# Substitutions in a minibinder against a flavin reductase like protein

The target was a flavin reductase like domain-containing protein from Alphaproteobacteria.

Target sequence: MTRDDFLEGMSRAAQTVSVVTTDGPAGRAGVTVSAMCSVSADPPMVLACIHHQSRAMPAIRQNAAFCVNVLADNMQRVSDTFATITSAEDMFDVADWQAAVTGAPVLTGALASFDCRVEEIHRAGSHFIFLGNVEEVVLGSGVPLLYGSRSYGKPMFFE

Starting binder sequence: GDPDPGDFPDPGDPAEAESMERARARARELAAQVGDPSDEEYERIADEALSPYPFLERNPSIREILVDYLKR

A model of the two together, with the target as the first chain:
């Protein structure tokens, strides 16, 4: 039951929700993730973990570019679309996008977007870890969308 | 048998995308049987198509996404 306890524990850890997007020789793709974090500020680097069976995984690998779009609290539909829809024609219609310096789609109105070139890729269990060198950051406003205990939420920040 | 929690309960889990593809296919079949569904009938069709998939069913915006798909 260690695996069940692991899944339950991870479910309780409320995390921001992001959509990782890519475009390039392999075309446009994207997927909703919770597994992203800062790696370094100097140089600026982030990582995102993408399930090996996600259609976004080979696209990111081939395009060598990805944008981590941190969702604002009113973007549940974007989150659900990129979690459940695999057709690029259908999935990107949910919102407005601009091409970043790398070519990766940046979500208009995202809380923050980190446009990256792929630095390294590591397979770890069911996922690939994509380390990205951040080329551009686009900042928005609002509060983050959270996901925890299989529910969406938003933070209440203390004074 | 014992539940296999399967993939990580995360909105980006590929199993969720596969379940949604199956739900869309079932919903299209049901919509075709009705012929020209009303808005209320589309809602009922989406509920039925999502009922086998608890993680999708719990989420109201998934139902909205499916209904919008069917109206196209």

All structures and changes in binding described here were computed, not measured.

## Variant 1: P5V

P5V left predicted affinity about where it was. Neither proline nor valine at this binder loop position made steady contact with the target, so there was probably little to gain or lose. The starting design remained the current lead.

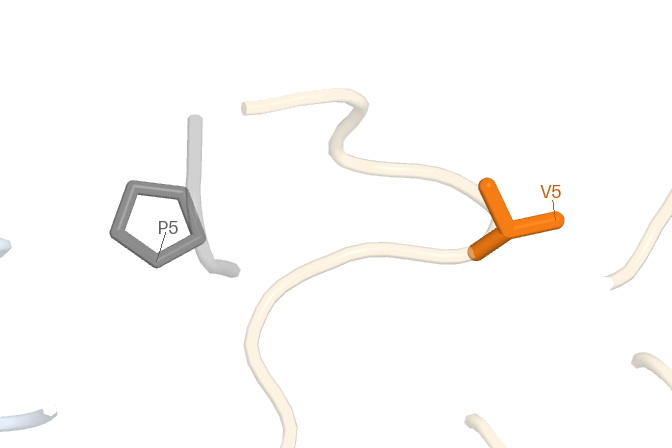
P5V, with the old side chain gray and the new one orange; target residues, blue in other close-ups, were too distant to draw. Only one of the repeated predictions is pictured each time, with dashes for its possible hydrogen bonds; the discussion ignores those that don't recur across predictions.

## Variant 2: N59D

Modeling suggested that, upon N59D, the binder lost affinity. Its loop residue Asn59 had hydrogen-bonded to target Asp80, and the variant could not be placed reliably. Aspartate lacks asparagine's donor amide, so the substitution probably traded a hydrogen bond for repulsion between two acids. It was dropped.

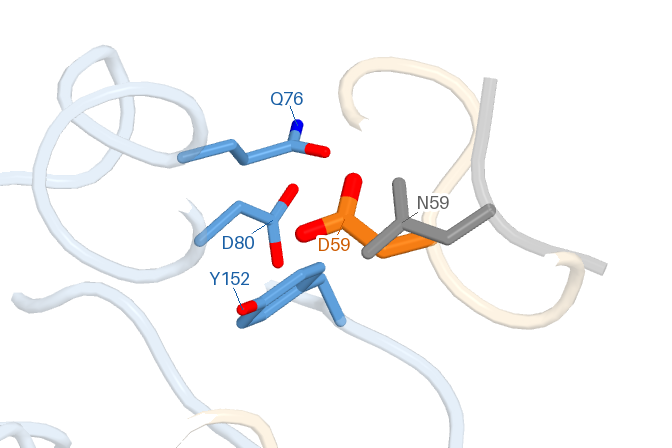
N59D, laid onto the earlier pose, with target Gln76, Asp80 and Tyr152.

## Variant 3: G6Q, P9F and M20H

The variant with G6Q, P9F and M20H was predicted to bind worse. In the binder's opening loop, Gly6 had grazed target Arg3 and Pro9 had rested against target Leu7. Met20, in its first helix, had covered target Thr84 and Ile85.

A polar histidine may have suited that isoleucine poorly, but without a trustworthy pose the cause stayed unresolved. None of the three was kept.

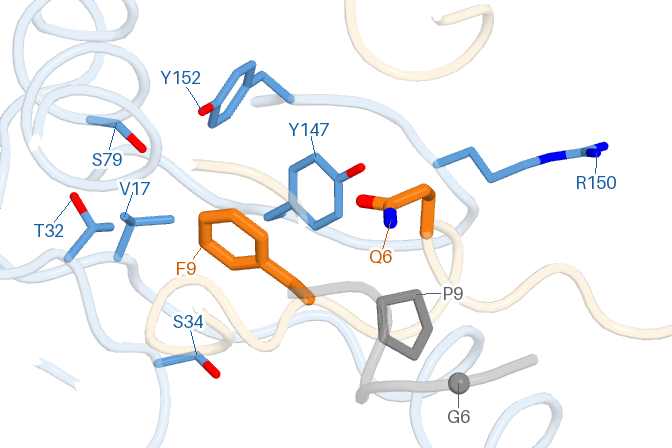
P9F and G6Q, with target residues including Val17, Thr32, Tyr147 and Arg150.

## Variant 4: F8V

Carrying F8V, the modeled complex appeared about as stable as the current lead's. Binder Phe8 had packed against target Met10, whereas the smaller valine only brushed target Leu7. The aromatic contact from this loop therefore seemed dispensable. The current lead was unchanged.

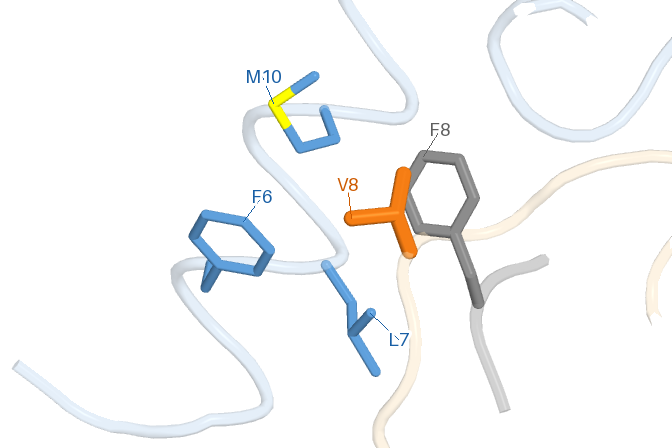
F8V, with target Phe6, Leu7 and Met10.

## Variant 5: G6D, F8H and D68Y

Together, G6D, F8H and D68Y appeared to improve predicted binding greatly. Binder Asp6 and His8 made no lasting contacts, giving up a light touch on target Arg3 and the packing against target Met10. In the binder's fourth helix, Asp68 had formed a salt bridge with target Arg77, which Tyr68 scarcely reached.

The gains lay elsewhere: binder Asp7 paired with target Arg150, binder Pro9 met target Met10, and binder Tyr69 settled against target Ile85. The benefit may thus have come from repositioned neighbors, though no single substitution could be credited. This variant became the current lead.

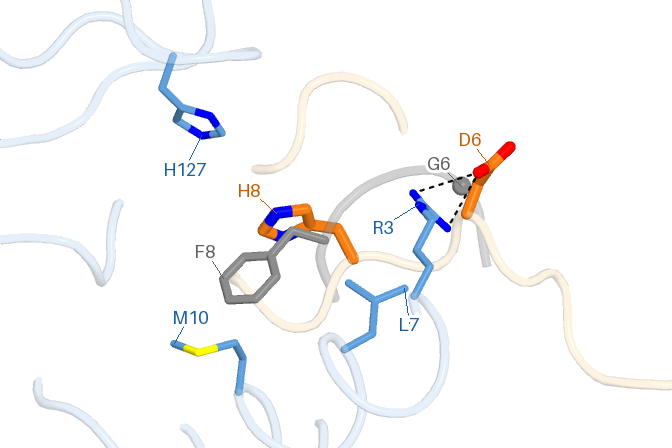
F8H and G6D, with target Arg3, Leu7, Met10 and His127.

## Variant 6: P9A, L56V and Y68F

Weaker binding was computed for P9A, L56V and Y68F. Binder Ala9 kept proline's contact with target Leu7 but not Met10. In the binder's third helix, Val56 lost leucine's faint contact with target Thr84, while binder Phe68 left target Arg77 for Asp93 and Val94.

Binder Asp7 also lost its salt bridge, Asn59 its hydrogen bond, and Ile62 its packing against target Thr84. These scattered losses plausibly outweighed the new packing, and the set was discarded.

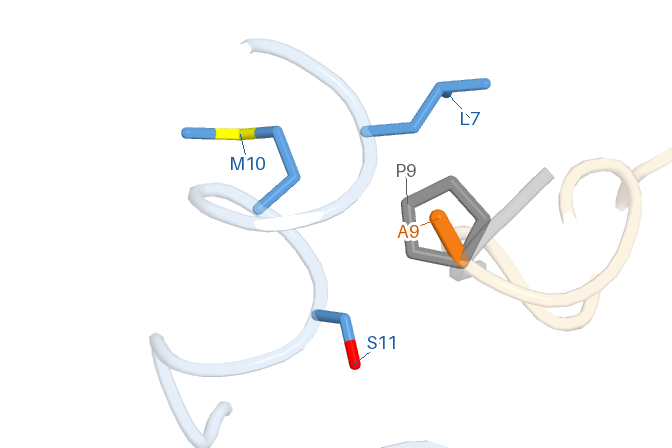
P9A, with target Leu7, Met10 and Ser11.

## Variant 7: G12H

G12H lowered predicted affinity. Binder loop residue Gly12 had skimmed target Val31, Thr32 and Ala83. Histidine packed against that valine and hydrogen-bonded to the alanine's backbone.

Although other contacts also formed, binder Asp7 switched from target Arg150 to Arg3, and binder Pro9 lost target Leu7. Making room for a side chain may have displaced the loop, so glycine stayed.

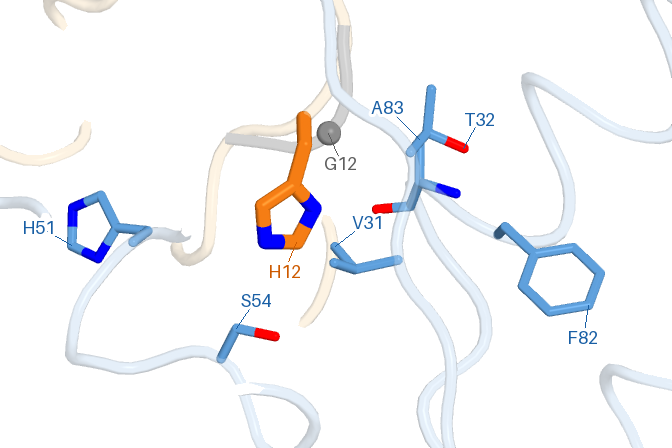
G12H, with target residues including Val31, Thr32 and Ala83.

## Variant 8: R58H, S61T and Y68L

Modeling suggested that R58H, S61T and Y68L cost the binder much of its affinity. Binder Arg58 and Tyr68 had only brushed target Arg150 and Arg77, respectively, while Ser61, in the binder's fourth helix, had hydrogen-bonded to target Asp80.

Threonine retains a hydroxyl, but its extra methyl might have crowded this spot. No dependable pose emerged to check that idea, and the other substitutions could have contributed. All were dropped.

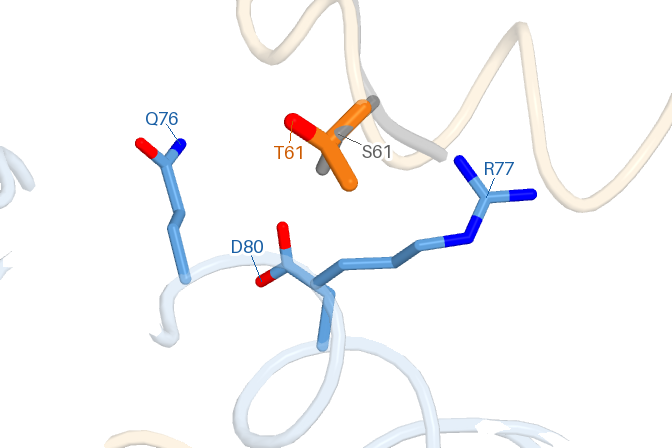
S61T, with target Gln76, Arg77 and Asp80.

## Variant 9: D6Q, A17N and I62H

The variant with D6Q, A17N and I62H was predicted to bind far worse. Binder position 6 still had no steady partner. In the binder's first helix, Ala17 had sat against target Thr84; asparagine instead met target Thr86 and hydrogen-bonded to the backbone of target Ala83. Binder His62 kept isoleucine's contact with target Asp80 but not Thr84.

That threonine thus lost nonpolar partners from both helices, a plausible reason for the decline. The current lead stood.

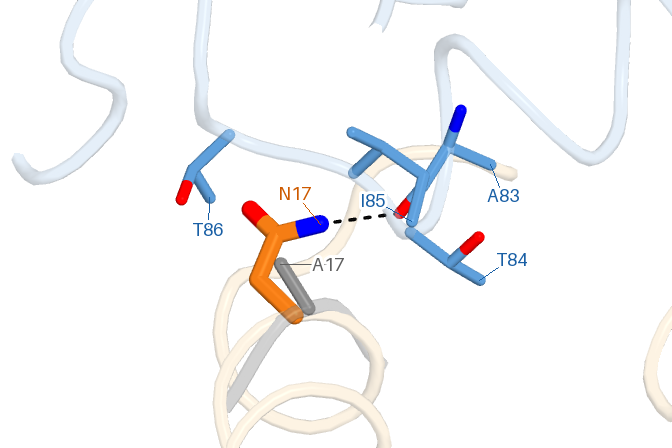
A17N, with target Ala83, Thr84, Ile85 and Thr86.

## Variant 10: S61G

Carrying S61G, the modeled complex appeared more stable than the current lead's. Glycine gave up serine's hydrogen bond and only grazed target Asp80. Binder Tyr68 gained a hydrogen bond to target Asp93, while binder Glu21 lost its salt bridge to target Arg55 and binder Ile65 its packing against target Arg77.

These contacts did not readily explain the gain. A preference for little bulk at position 61 would fit both this result and the variant containing S61T. S61G was carried forward.

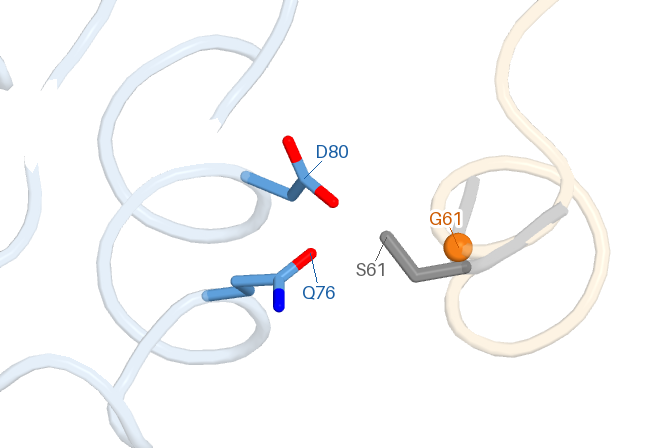
S61G, with target Gln76 and Asp80.

## Variant 11: R24A, I62D and R72K

R24A, I62D and R72K appeared to impair predicted binding severely. Arg24, in the binder's first helix, had lain against target Ile85 and formed a salt bridge with target Asp90. The binder's terminal Arg72 had paired with target Asp90 and Asp93, and its Ile62 had contacted target Asp80 and Thr84.

The variant's placement was uncertain. Lysine preserved a positive charge, but alanine removed one and aspartate probably brought an acid beside target Asp80, both unpromising on an acidic surface. The set was rejected.

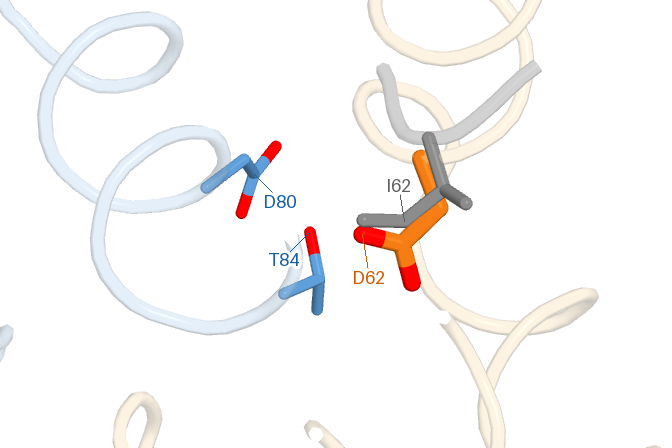
I62D, with target Asp80 and Thr84.

## Variant 12: D10P, P11L and E16H

Tighter binding was computed for D10P, P11L and E16H. In the binder's loop, Asp10 had hardly touched target Gln15 and Ser34, whereas proline packed against target Leu7. Binder Leu11 kept the old contacts with target Thr32 and Tyr147 and also reached Val17.

In the binder's first helix, His16 only skimmed target Ala83 and Thr84, where glutamate had packed against the threonine. Binder Ile65 regained target Arg77. Better nonpolar coverage by the loop was a likely explanation, and all three substitutions entered the current lead.

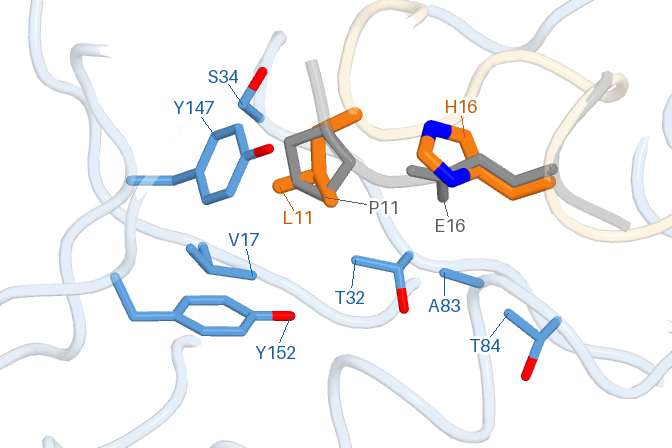
P11L and E16H, with target residues including Val17, Thr32, Thr84 and Tyr147.

## Variant 13: H8F, L11P and H16F

H8F, L11P and H16F reduced predicted affinity. Binder Phe8 lay against target Arg150, as histidine by then did, and binder Phe16 packed against target Thr84. Back at position 11, proline retained target Tyr147 but lost Val17 and Thr32, while binder Pro10 left target Leu7.

New contacts between binder Arg58 and target Arg150 apparently did not compensate. The result supported a role for binder Leu11 without isolating it, and the current lead was retained.

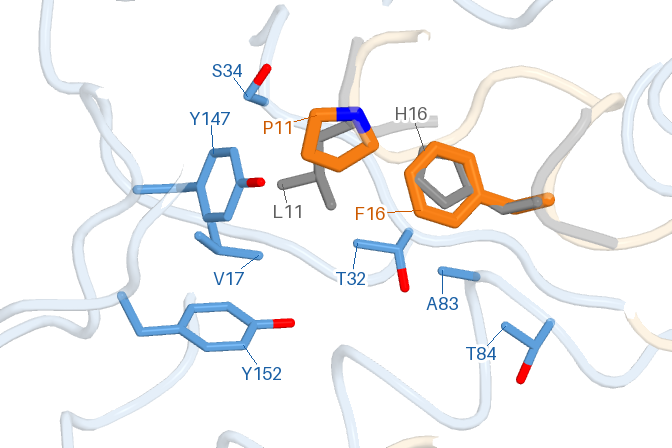
L11P and H16F, with target residues including Val17, Thr32, Thr84 and Tyr147.

## Variant 14: L11K, N59D and E64Q

Modeling suggested a loss of affinity upon L11K, N59D and E64Q. Binder Lys11 kept target Tyr147 but exchanged Val17 and Thr32 for a salt bridge with target Asp80, plus packing and a hydrogen bond with target Tyr152. Binder Asp59 put a like charge near that same aspartate. In the binder's fourth helix, Gln64 lost glutamate's marginal contact with target Arg77, and Ile65 lost its packing there.

Because N59D had been unfavorable alone, the lysine could not be judged separately. Nothing was kept.

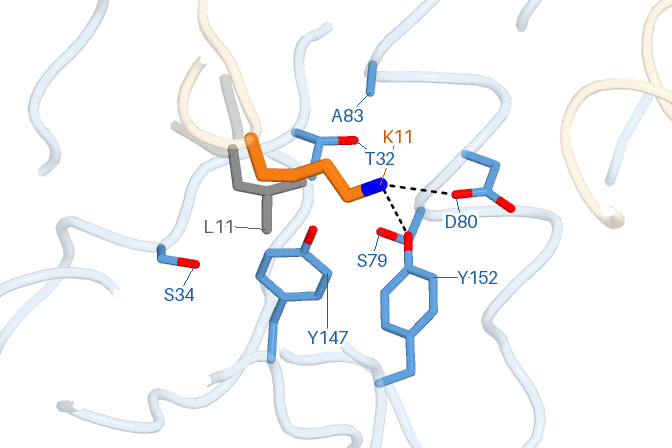
L11K, with target residues including Thr32, Asp80, Tyr147 and Tyr152.

## Variant 15: E21I

The E21I variant was predicted to bind about as well. Binder Glu21 had hydrogen-bonded to target Thr86, whereas isoleucine lightly touched that residue and target Arg55. A new backbone hydrogen bond between binder Ala17 and target Ala83 may have offset the loss. Glutamate stayed.

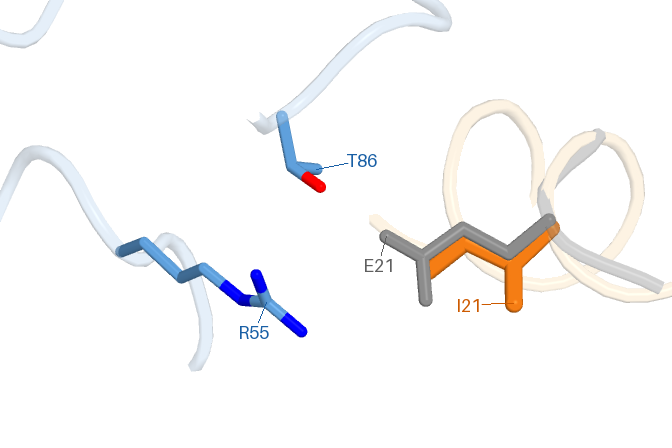
E21I, with target Arg55 and Thr86.

## Variant 16: A17M

Carrying A17M, the modeled complex appeared less stable than the current lead's. Methionine kept alanine's contact with target Thr84 and added Thr86, but binder Met20 lost target Ile85. The longer side chain may have nudged the helix out of place, consistent with the variant containing A17N. Alanine was retained.

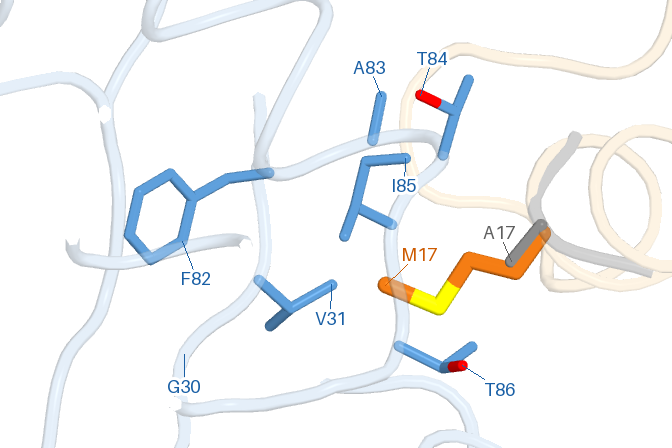
A17M, with target residues including Thr84, Ile85 and Thr86.

## The resulting design

The best design was variant 12, which carried G6D, F8H, D10P, P11L, E16H, S61G and D68Y. It was predicted to bind far better than the start, with a confidently modeled interface.

Final binder sequence: GDPDPDDHPPLGDPAHAESMERARARARELAAQVGDPSDEEYERIADEALSPYPFLERNPGIREILVYYLKR

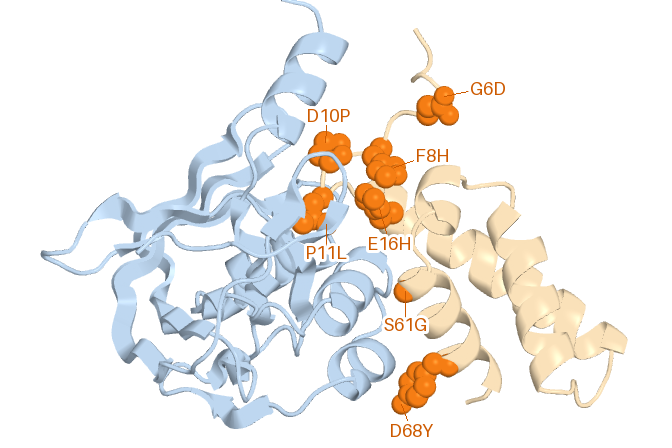
The whole final complex, with the target pale blue, the binder pale orange and side chains that differ from the start as orange spheres.

## What this target wants from a binder

The predictions favored nonpolar coverage of target Thr84 and Ile85 by binder Ala17, Met20, Ile62, Ile65 and Tyr69. They also favored nonpolar loop residues, with binder Pro10 against target Leu7 and binder Leu11 against target Val17, Thr32 and Tyr147. The target's acids were met by a neutral donor, binder Asn59, at Asp80 and a positive charge, binder Arg24, at Asp90.

Small residues fared best at binder positions 12, 17 and 61, while positions 8 and 21 tolerated change. The predictions disfavored acids near target Asp80, polar replacements in the nonpolar patch, and added bulk that won a local contact at a neighbor's expense. Evidence was clearest at binder positions 12, 17, 59 and 61, where single substitutions changed the outcome; the other preferences were inferred from grouped substitutions or contacts alone.